The binder in this run covers a patch of strands and neighboring loops on the invasion protein IalB from Bradyrhizobium, a surface that mixes hydrophobic side chains with polar and charged ones. The binder is a 78-residue miniprotein with three helices, and each round alters the best design so far. Every structure and every effect on binding described here comes from computation, with no experiment behind it.

Target sequence: MMRENNAGGYMRANQVSVLAMMLFAGTVCAHAKDERQIVGSWIVSNNEDRFGKGGTFVAAVLDQNGGTALAVRCIEKDLSIAVIDSSQDPKPLKVGTAYVVKMRTDKEPIMTTAGKAIGDRLIQFDTQADMVRTIRKGRETAIRLENDNGVSRTLIFPTKGNMKALARVADECNLD

Starting binder: MDTEILKKLIKLQLLFAVMMVQDPEEFDKTKKELMEEIKEMLEELEDIIENSEDDDEKRVARKRFKEVESLKKMAEKL

Predicted structure:
């Protein structure tokens, strides 16, 4: 029975992008959703600001166990990295909690920066352009979050599609 | 596990993340999209729960249904 009536419903992993494109494909600009697409492991949401001095360019990817997303953003030319708890039953963060953030992409040297809880489920990093350049070149990025009580959590993000997914962020925030 | 359903859940979680990190001006549009995708997935899971002849498939679908419902409740509060 496993293959009986398999009307193409169970797709190989490389066909996930096709299904997502069908969900986002439209016939008109407002319905075309050029703001949103799946690129490899990433969801990409790019929104021009017709009246402003920038826009909102975001790419996000889930950790390999699910429940936490890594987001790379260029919002009005301000570059930032954040992690978001998107799990079903999150334990809320105390806003203002400080973190030491350690990042390692593939076998590259560990990069260290600060993070701060800026919402119930959102930790924003003090972000350097080289961190984003490094994420963009690799295939896997590990993030270790260490709070001021010495409690740590390690997240692993497979970043297939990162060059294309982060192209608008790189262009708009001058990452070359 | 049903990899197709898991892929859809992953997409919902990513869309939720985008909603949380986008500019406030785009929040309502992204929330509307998220809620529509949630509704569609709950209907798909409910159909499996009611109509599948495979007890293991039903069990997985009930588990995923609860997970999507929890996401729905979180999004509604925002």
């Amino acid at each position: 029975m496993m293959r009986e009536n398999n009307a193409g419903g169970y797709m190989r992993a490389n066909q996930v992008s096709v299904l997502a494109m069908m969900l986002f494909a439209g016939t008109v600009c407002a319905h075309a959703k050029d703001e949103r697409q799946i690129v490899g492991s990433w969801i990409v949401s790019n929104n021009e600001d017709r009246f402003g001095k920038g826009g909102t360019f975001v790419a996000a990817v889930l950790d390999q166990n699910g429940g936490t997303a890594l987001a790379v953003r260029c919002i009005e030319k301000d570059l930032s990295i954040a992690v978001i708890d998107s799990s079903q039953d999150p334990k809320p963060l105390k806003v203002g909690t400080a973190y030491v953030v350690k990042m390692r992409t593939d076998k590259e040297p560990i990069m260290t920066t600060a993070g701060k809880a800026i919402g119930d489920r959102l930790i924003q990093f003090d972000t350097q352009a080289d961190m984003v350049r490094t994420i963009r070149k690799g295939r896997e990025t590990a993030i270790r979050l260490e709070n001021d009580n010495g409690v740590s959590r390690t997240l692993i993000f497979p970043t297939k599609g990162n060059m294309k997914a982060l192209a608008r962020v790189a262009d708009e925030c001058n990452l070359d | 596990m049903d990899t197709e359903i898991l892929k859809k859940l992953i997409k919902l979680q990513l869309l939720f993340a985008v909603m949380m990190v986008q500019d406030p001006e785009e929040f309502d549009k992204t929330k509307k999209e998220l809620m529509e995708e949630i509704k569609e997935m709950l209907e798909e899971l409910e159909d499996i729960i009611e109509n599948s002849e495979d007890d293991d498939e039903k069990r997985v679908a009930r588990k995923r249904f609860k997970e999507v419902e929890s996401l729905k409740k979180m999004a509604e509060k925002l």

## Round 1: Gln13 and Thr30

The binder's Gln13, in helix 1, rests against target Leu62, while its Thr30, in helix 2, hydrogen-bonds to target Arg36. What does Q13T+T30D do?

The pair is predicted to weaken binding greatly, and the binder can no longer be placed reliably. Threonine may fall short of Leu62, or aspartate may suit helix 2 poorly, but the two effects cannot be separated.

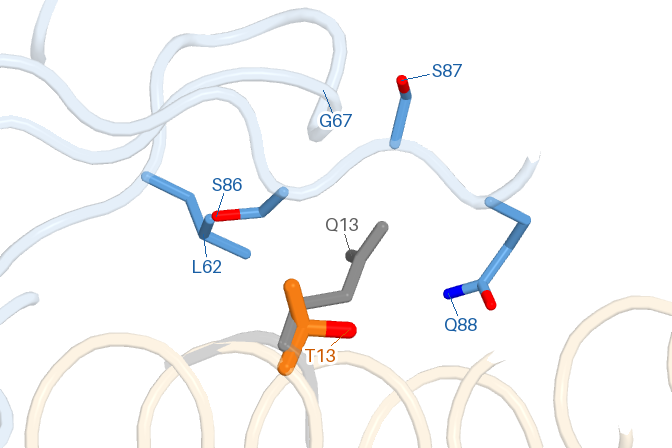
Q13T, with the old side chain in gray, the new in orange, and target residues including Leu62 and Ser86 in blue. These views use one predicted model apiece and draw its polar contacts as dashes; the text goes by what most predictions agree on, which may be fewer bonds.

## Round 2: Phe16

Helix 1 lays Phe16 against the target's Ser86 and Arg121. How does the polar change F16Q fare?

It is predicted to impair binding severely, leaving no trustworthy model of the complex. An aromatic ring probably offers Arg121 a broad face that glutamine cannot supply.

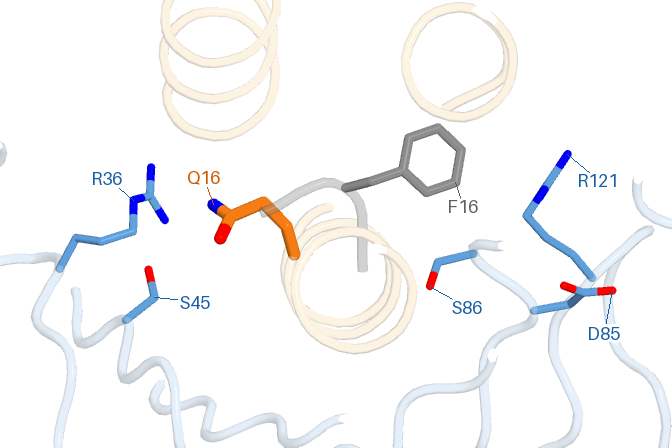
F16Q laid onto the earlier pose, near target Ser86 and Arg121.

## Round 3: Ala17

Next along helix 1, Ala17 touches target Ile84. What follows from A17F?

A large loss of binding is predicted, and the binder's placement becomes uncertain. The helix likely lies too close to the target here to accommodate a ring.

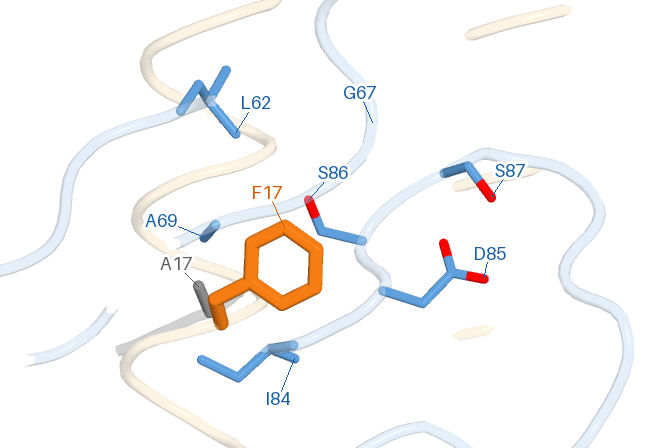
A17F laid onto the earlier pose, near target Ala69, Ile84 and Ser86.

## Round 4: Glu57

The binder's Glu57, in helix 3, has no lasting contact with the target. Does E57D matter?

Predicted binding stays about the same, and the change is not kept. Aspartate preserves the charge and likewise makes no steady contact.

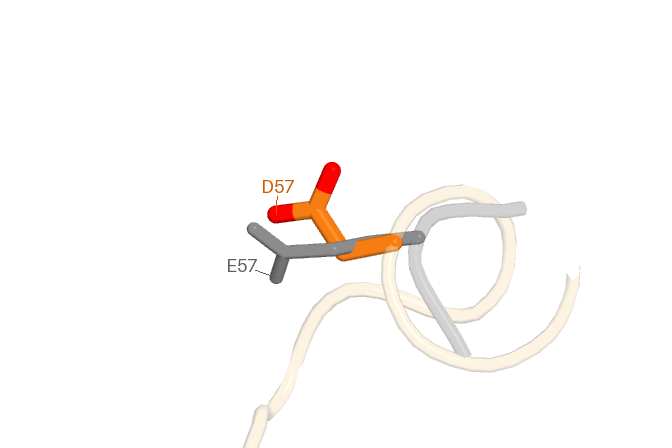
E57D, with the old binder laid onto the new pose and no target residue close enough to draw.

## Round 5: Glu26

In helix 2, Glu26 leans on target Asn47. What happens when E26R reverses its charge?

This is predicted to weaken binding, and no dependable pose emerges. Arginine's length or charge may fit poorly beside Asn47, though the contacts cannot tell us which.

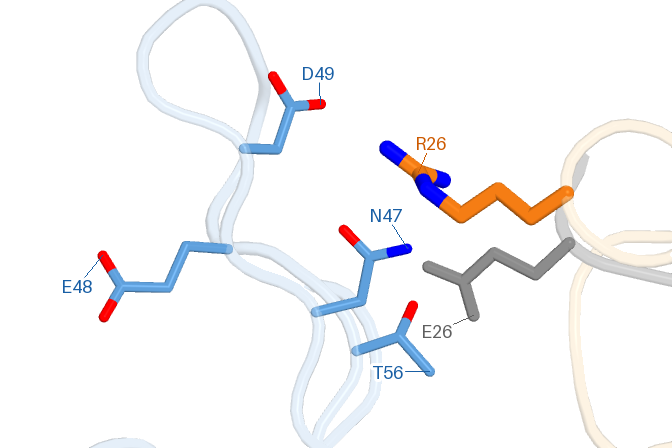
E26R near target Asn47, Glu48, Asp49 and Thr56.

## Round 6: Ile10

Ile10, in helix 1, sits against the target's Leu62. What should we expect of I10R?

It is predicted to strengthen binding and joins the best design so far. Arg10 still meets Leu62, plausibly through the hydrocarbon part of its side chain, and the binder shifts on the target. That retained contact alone does not explain the gain.

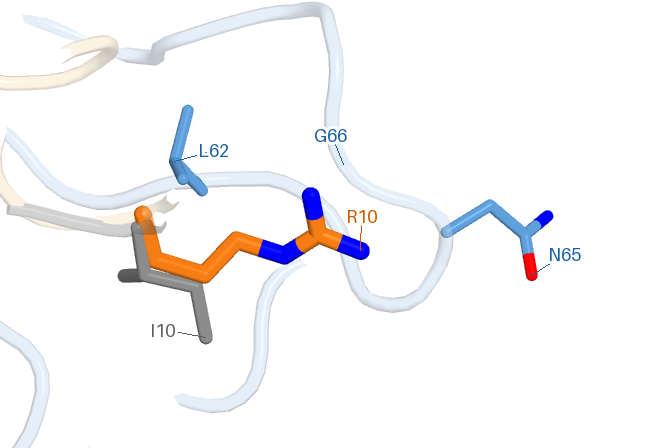
I10R, with the old binder laid onto the new pose, near target Leu62, Asn65 and Gly66.

## Round 7: Glu40

Glu40, in the binder's second helix, makes no steady contact with the target. Does removing its charge with E40Q make a difference?

Binding is predicted to be essentially unchanged, so Glu40 stays. The pose shifts, but glutamine finds no regular partner either.

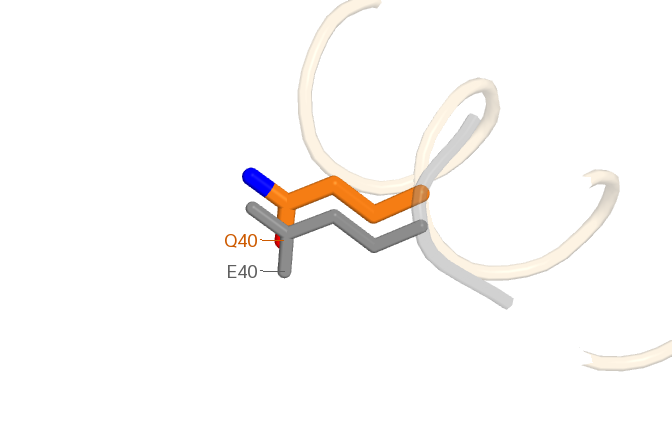
E40Q, with no target residue near enough to be drawn.

## Round 8: Leu14

From helix 1, Leu14 nestles among Ile43, Ala60, Val61 and Leu62 on the target's strands. What is the effect of L14T?

The change is predicted to weaken binding sharply, with no reliable placement of the binder. Shorter and more polar, threonine probably leaves this hydrophobic patch poorly covered.

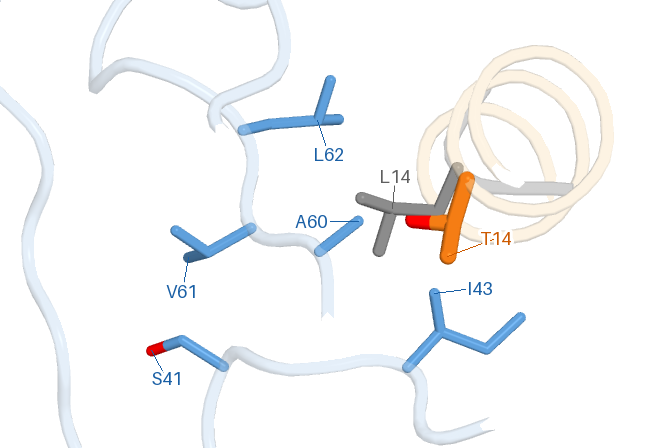
L14T laid onto the earlier pose, near target Ile43, Ala60, Val61 and Leu62.

## Round 9: Val21 and Leu71

The binder's Val21, ending helix 1, contacts target Ala71, Arg73 and Ile84, and its backbone hydrogen-bonds to Arg73. Its Leu71, in helix 3, grazes target Ser86. Where does V21A+L71M lead?

Together they are predicted to improve binding, and both are carried forward. Ala21 gives up the side-chain contacts but keeps the backbone bond, while Met71 brushes target Ser86 and Gln88. A smaller residue might let helix 1 settle more comfortably, but neither change is tested alone.

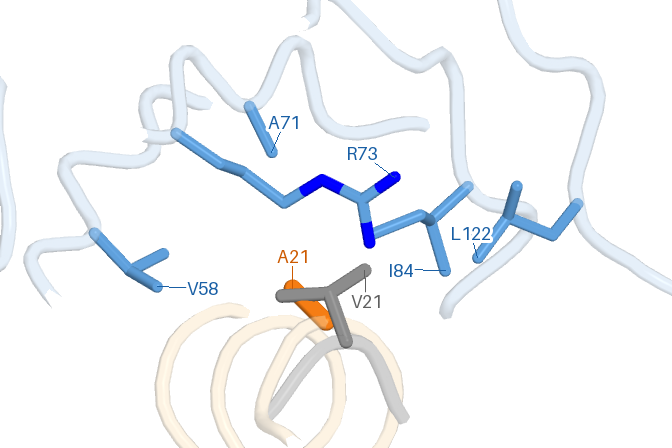
V21A near target Ala71, Arg73 and Ile84.

## Round 10: Ala17 and Thr30

The binder's Ala17 touches target Ile84, and its Thr30 hydrogen-bonds to target Arg36. How do the two charges of A17K+T30E play out?

They are predicted to impair binding heavily, and the complex cannot be modelled with confidence. Lysine may crowd the site as phenylalanine seems to, although Glu30 could share the blame.

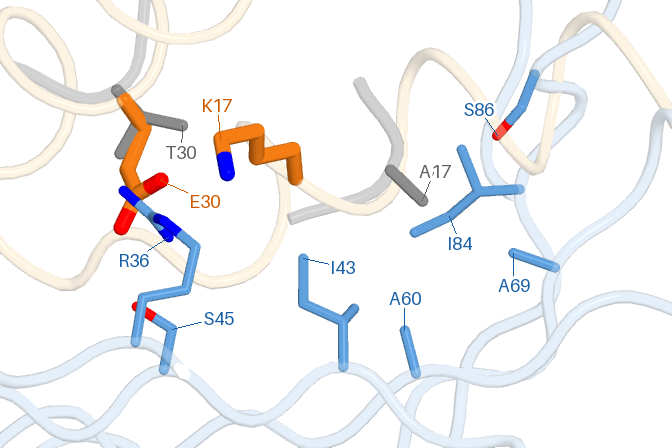
A17K+T30E laid onto the earlier pose, near target Arg36, Ala69 and Ile84.

## Round 11: Leu14

With Ala21 and Met71 now in the binder, what does L14T do to the residue that covers target Ile43, Ala60, Val61 and Leu62?

Once more it is predicted to weaken binding greatly, and the pose is uncertain. The same result in two backgrounds suggests that this patch needs a sizable hydrophobic partner.

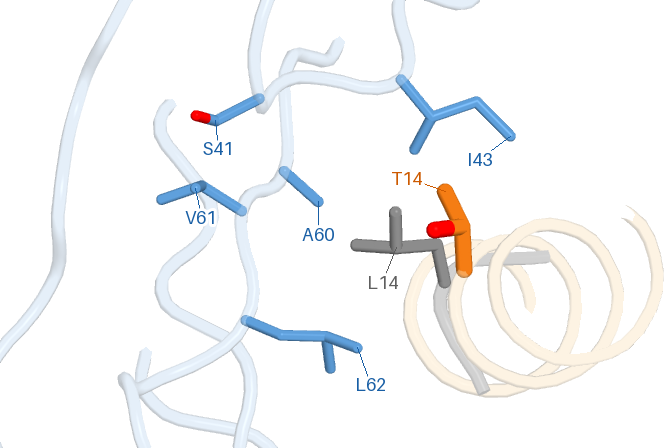
L14T laid onto the earlier pose, beside target Ile43, Val61 and Leu62.

## Round 12: Leu9

Leu9, in helix 1, only skims the target's Gln88. What comes of L9N?

Predicted binding holds roughly level, and Leu9 is retained. Asn9 touches Gln88 just as lightly, so the position seems peripheral. The binder's Gln13 gains a hydrogen bond to the backbone of target Gly67, without evident benefit.

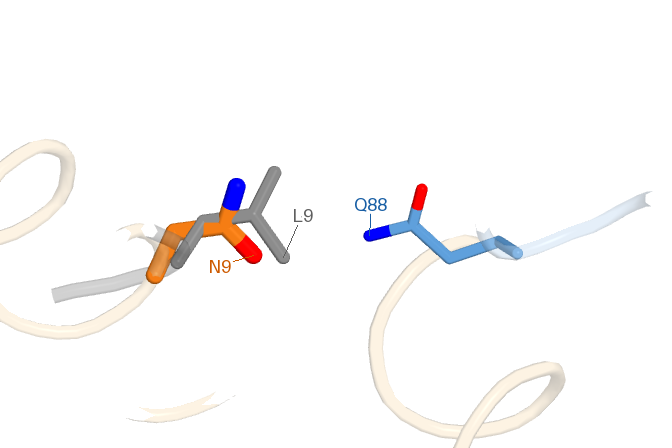
L9N beside target Gln88.

## Round 13: Glu33 and Ser70

Glu33, in helix 2, forms a salt bridge with target Arg36, and Ser70, in helix 3, lies against target Gln88. What if E33M+S70V makes both hydrophobic?

The combination is predicted to impair binding. Met33 still touches Arg36 and Val70 still touches Gln88, but the salt bridge is gone. That loss is a likely cause, though valine, which favors helices only weakly, may contribute.

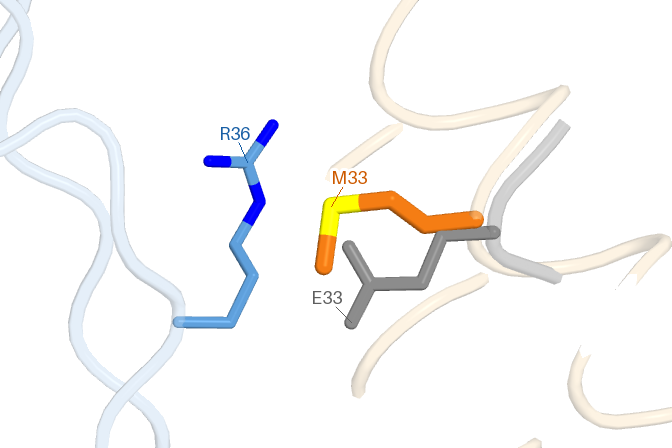
E33M beside target Arg36.

## Round 14: Lys29

Also in helix 2, Lys29 makes a salt bridge with the target's Asp34. How does K29P turn out?

It is predicted to weaken binding. Pro29 makes only glancing contact with target Asp34 and Arg36. The charge pair is lost, and proline, lacking a backbone NH, may also disturb the helix.

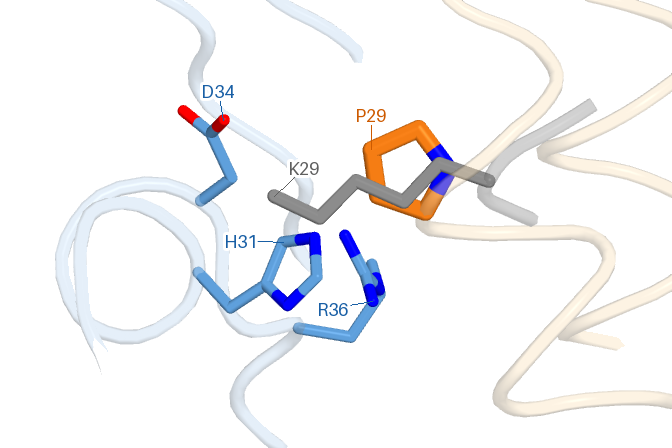
K29P near target His31, Asp34 and Arg36.

## Round 15: Asp23

In the loop after helix 1, Asp23 hydrogen-bonds to target Thr56 and lies near the like charge of target Glu76. What does D23P bring?

Binding is predicted to strengthen, and the change enters the best design so far. Pro23 rests on target Thr56 and Ile75, and the binder's Glu26 now reaches Thr56 too. Proline may stiffen the loop while adding nonpolar contact. Relief of repulsion is a less certain explanation, since the binder's Glu25 now approaches Glu76.

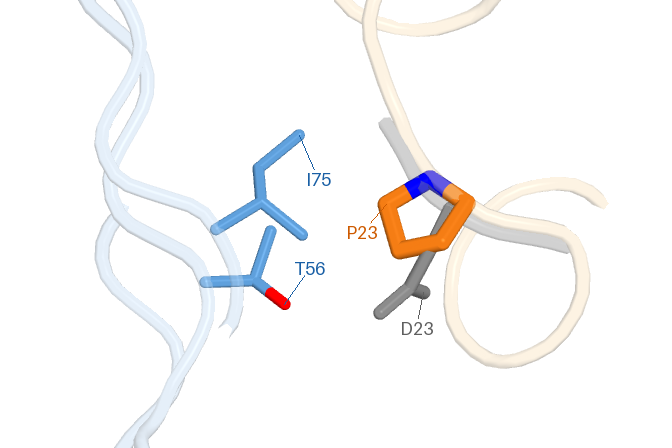
D23P beside target Thr56 and Ile75.

## Round 16: Ala17

The binder's Ala17 now lightly touches target Ala69, Ile84 and Ser86. What is the result of A17D?

It is predicted to impair binding greatly. Asp17 meets Ala69 and hydrogen-bonds to Ser86. Elsewhere, the binder's Gln13, Val18 and Glu67 gain contacts with target Ser86, Val58 and Gln88, respectively, while its Met74 loses target Pro90. Burying a charge probably costs more than these additions return, and all three replacements tried here are larger than alanine.

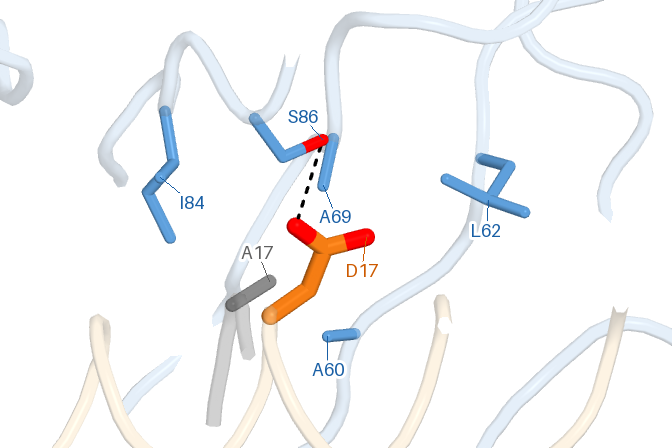
A17D near target Ala69, Ile84 and Ser86.

## What this target wants

The best design overall carries I10R+V21A+D23P+L71M. It is predicted to bind far more strongly than the starting design, and its interface is modelled with confidence.

Final binder: MDTEILKKLRKLQLLFAVMMAQPPEEFDKTKKELMEEIKEMLEELEDIIENSEDDDEKRVARKRFKEVESMKKMAEKL

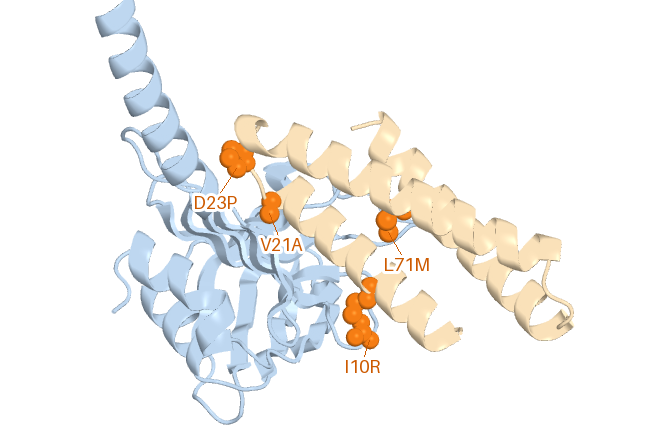
The final complex, with the target pale blue, the binder pale orange and the changed side chains as orange spheres.

The predictions favor an interface built on the binder's first helix: a sizable hydrophobic residue at 14 for target Ile43, Val61 and Leu62, an aromatic ring at 16 beside target Arg121, and a very small side chain at 17. Arginine is preferred to isoleucine at 10. Alanine at 21 keeps the backbone bond to target Arg73, though it is supported only together with Met71. In the following loop, proline at 23 suits target Thr56 and Ile75.

Along helix 2, the models favor keeping polar partners: Glu26 for target Asn47, Lys29 for target Asp34, and Thr30 and Glu33 for target Arg36, although those last two are only ever changed in pairs with other residues. Binder positions 9, 40 and 57 tolerate the one substitution tried at each.

The predictions argue against small or polar replacements at 14 and 16, bulk or charge at 17, arginine at 26 and proline at 29, and they show that extra hydrogen bonds do not by themselves make a better design.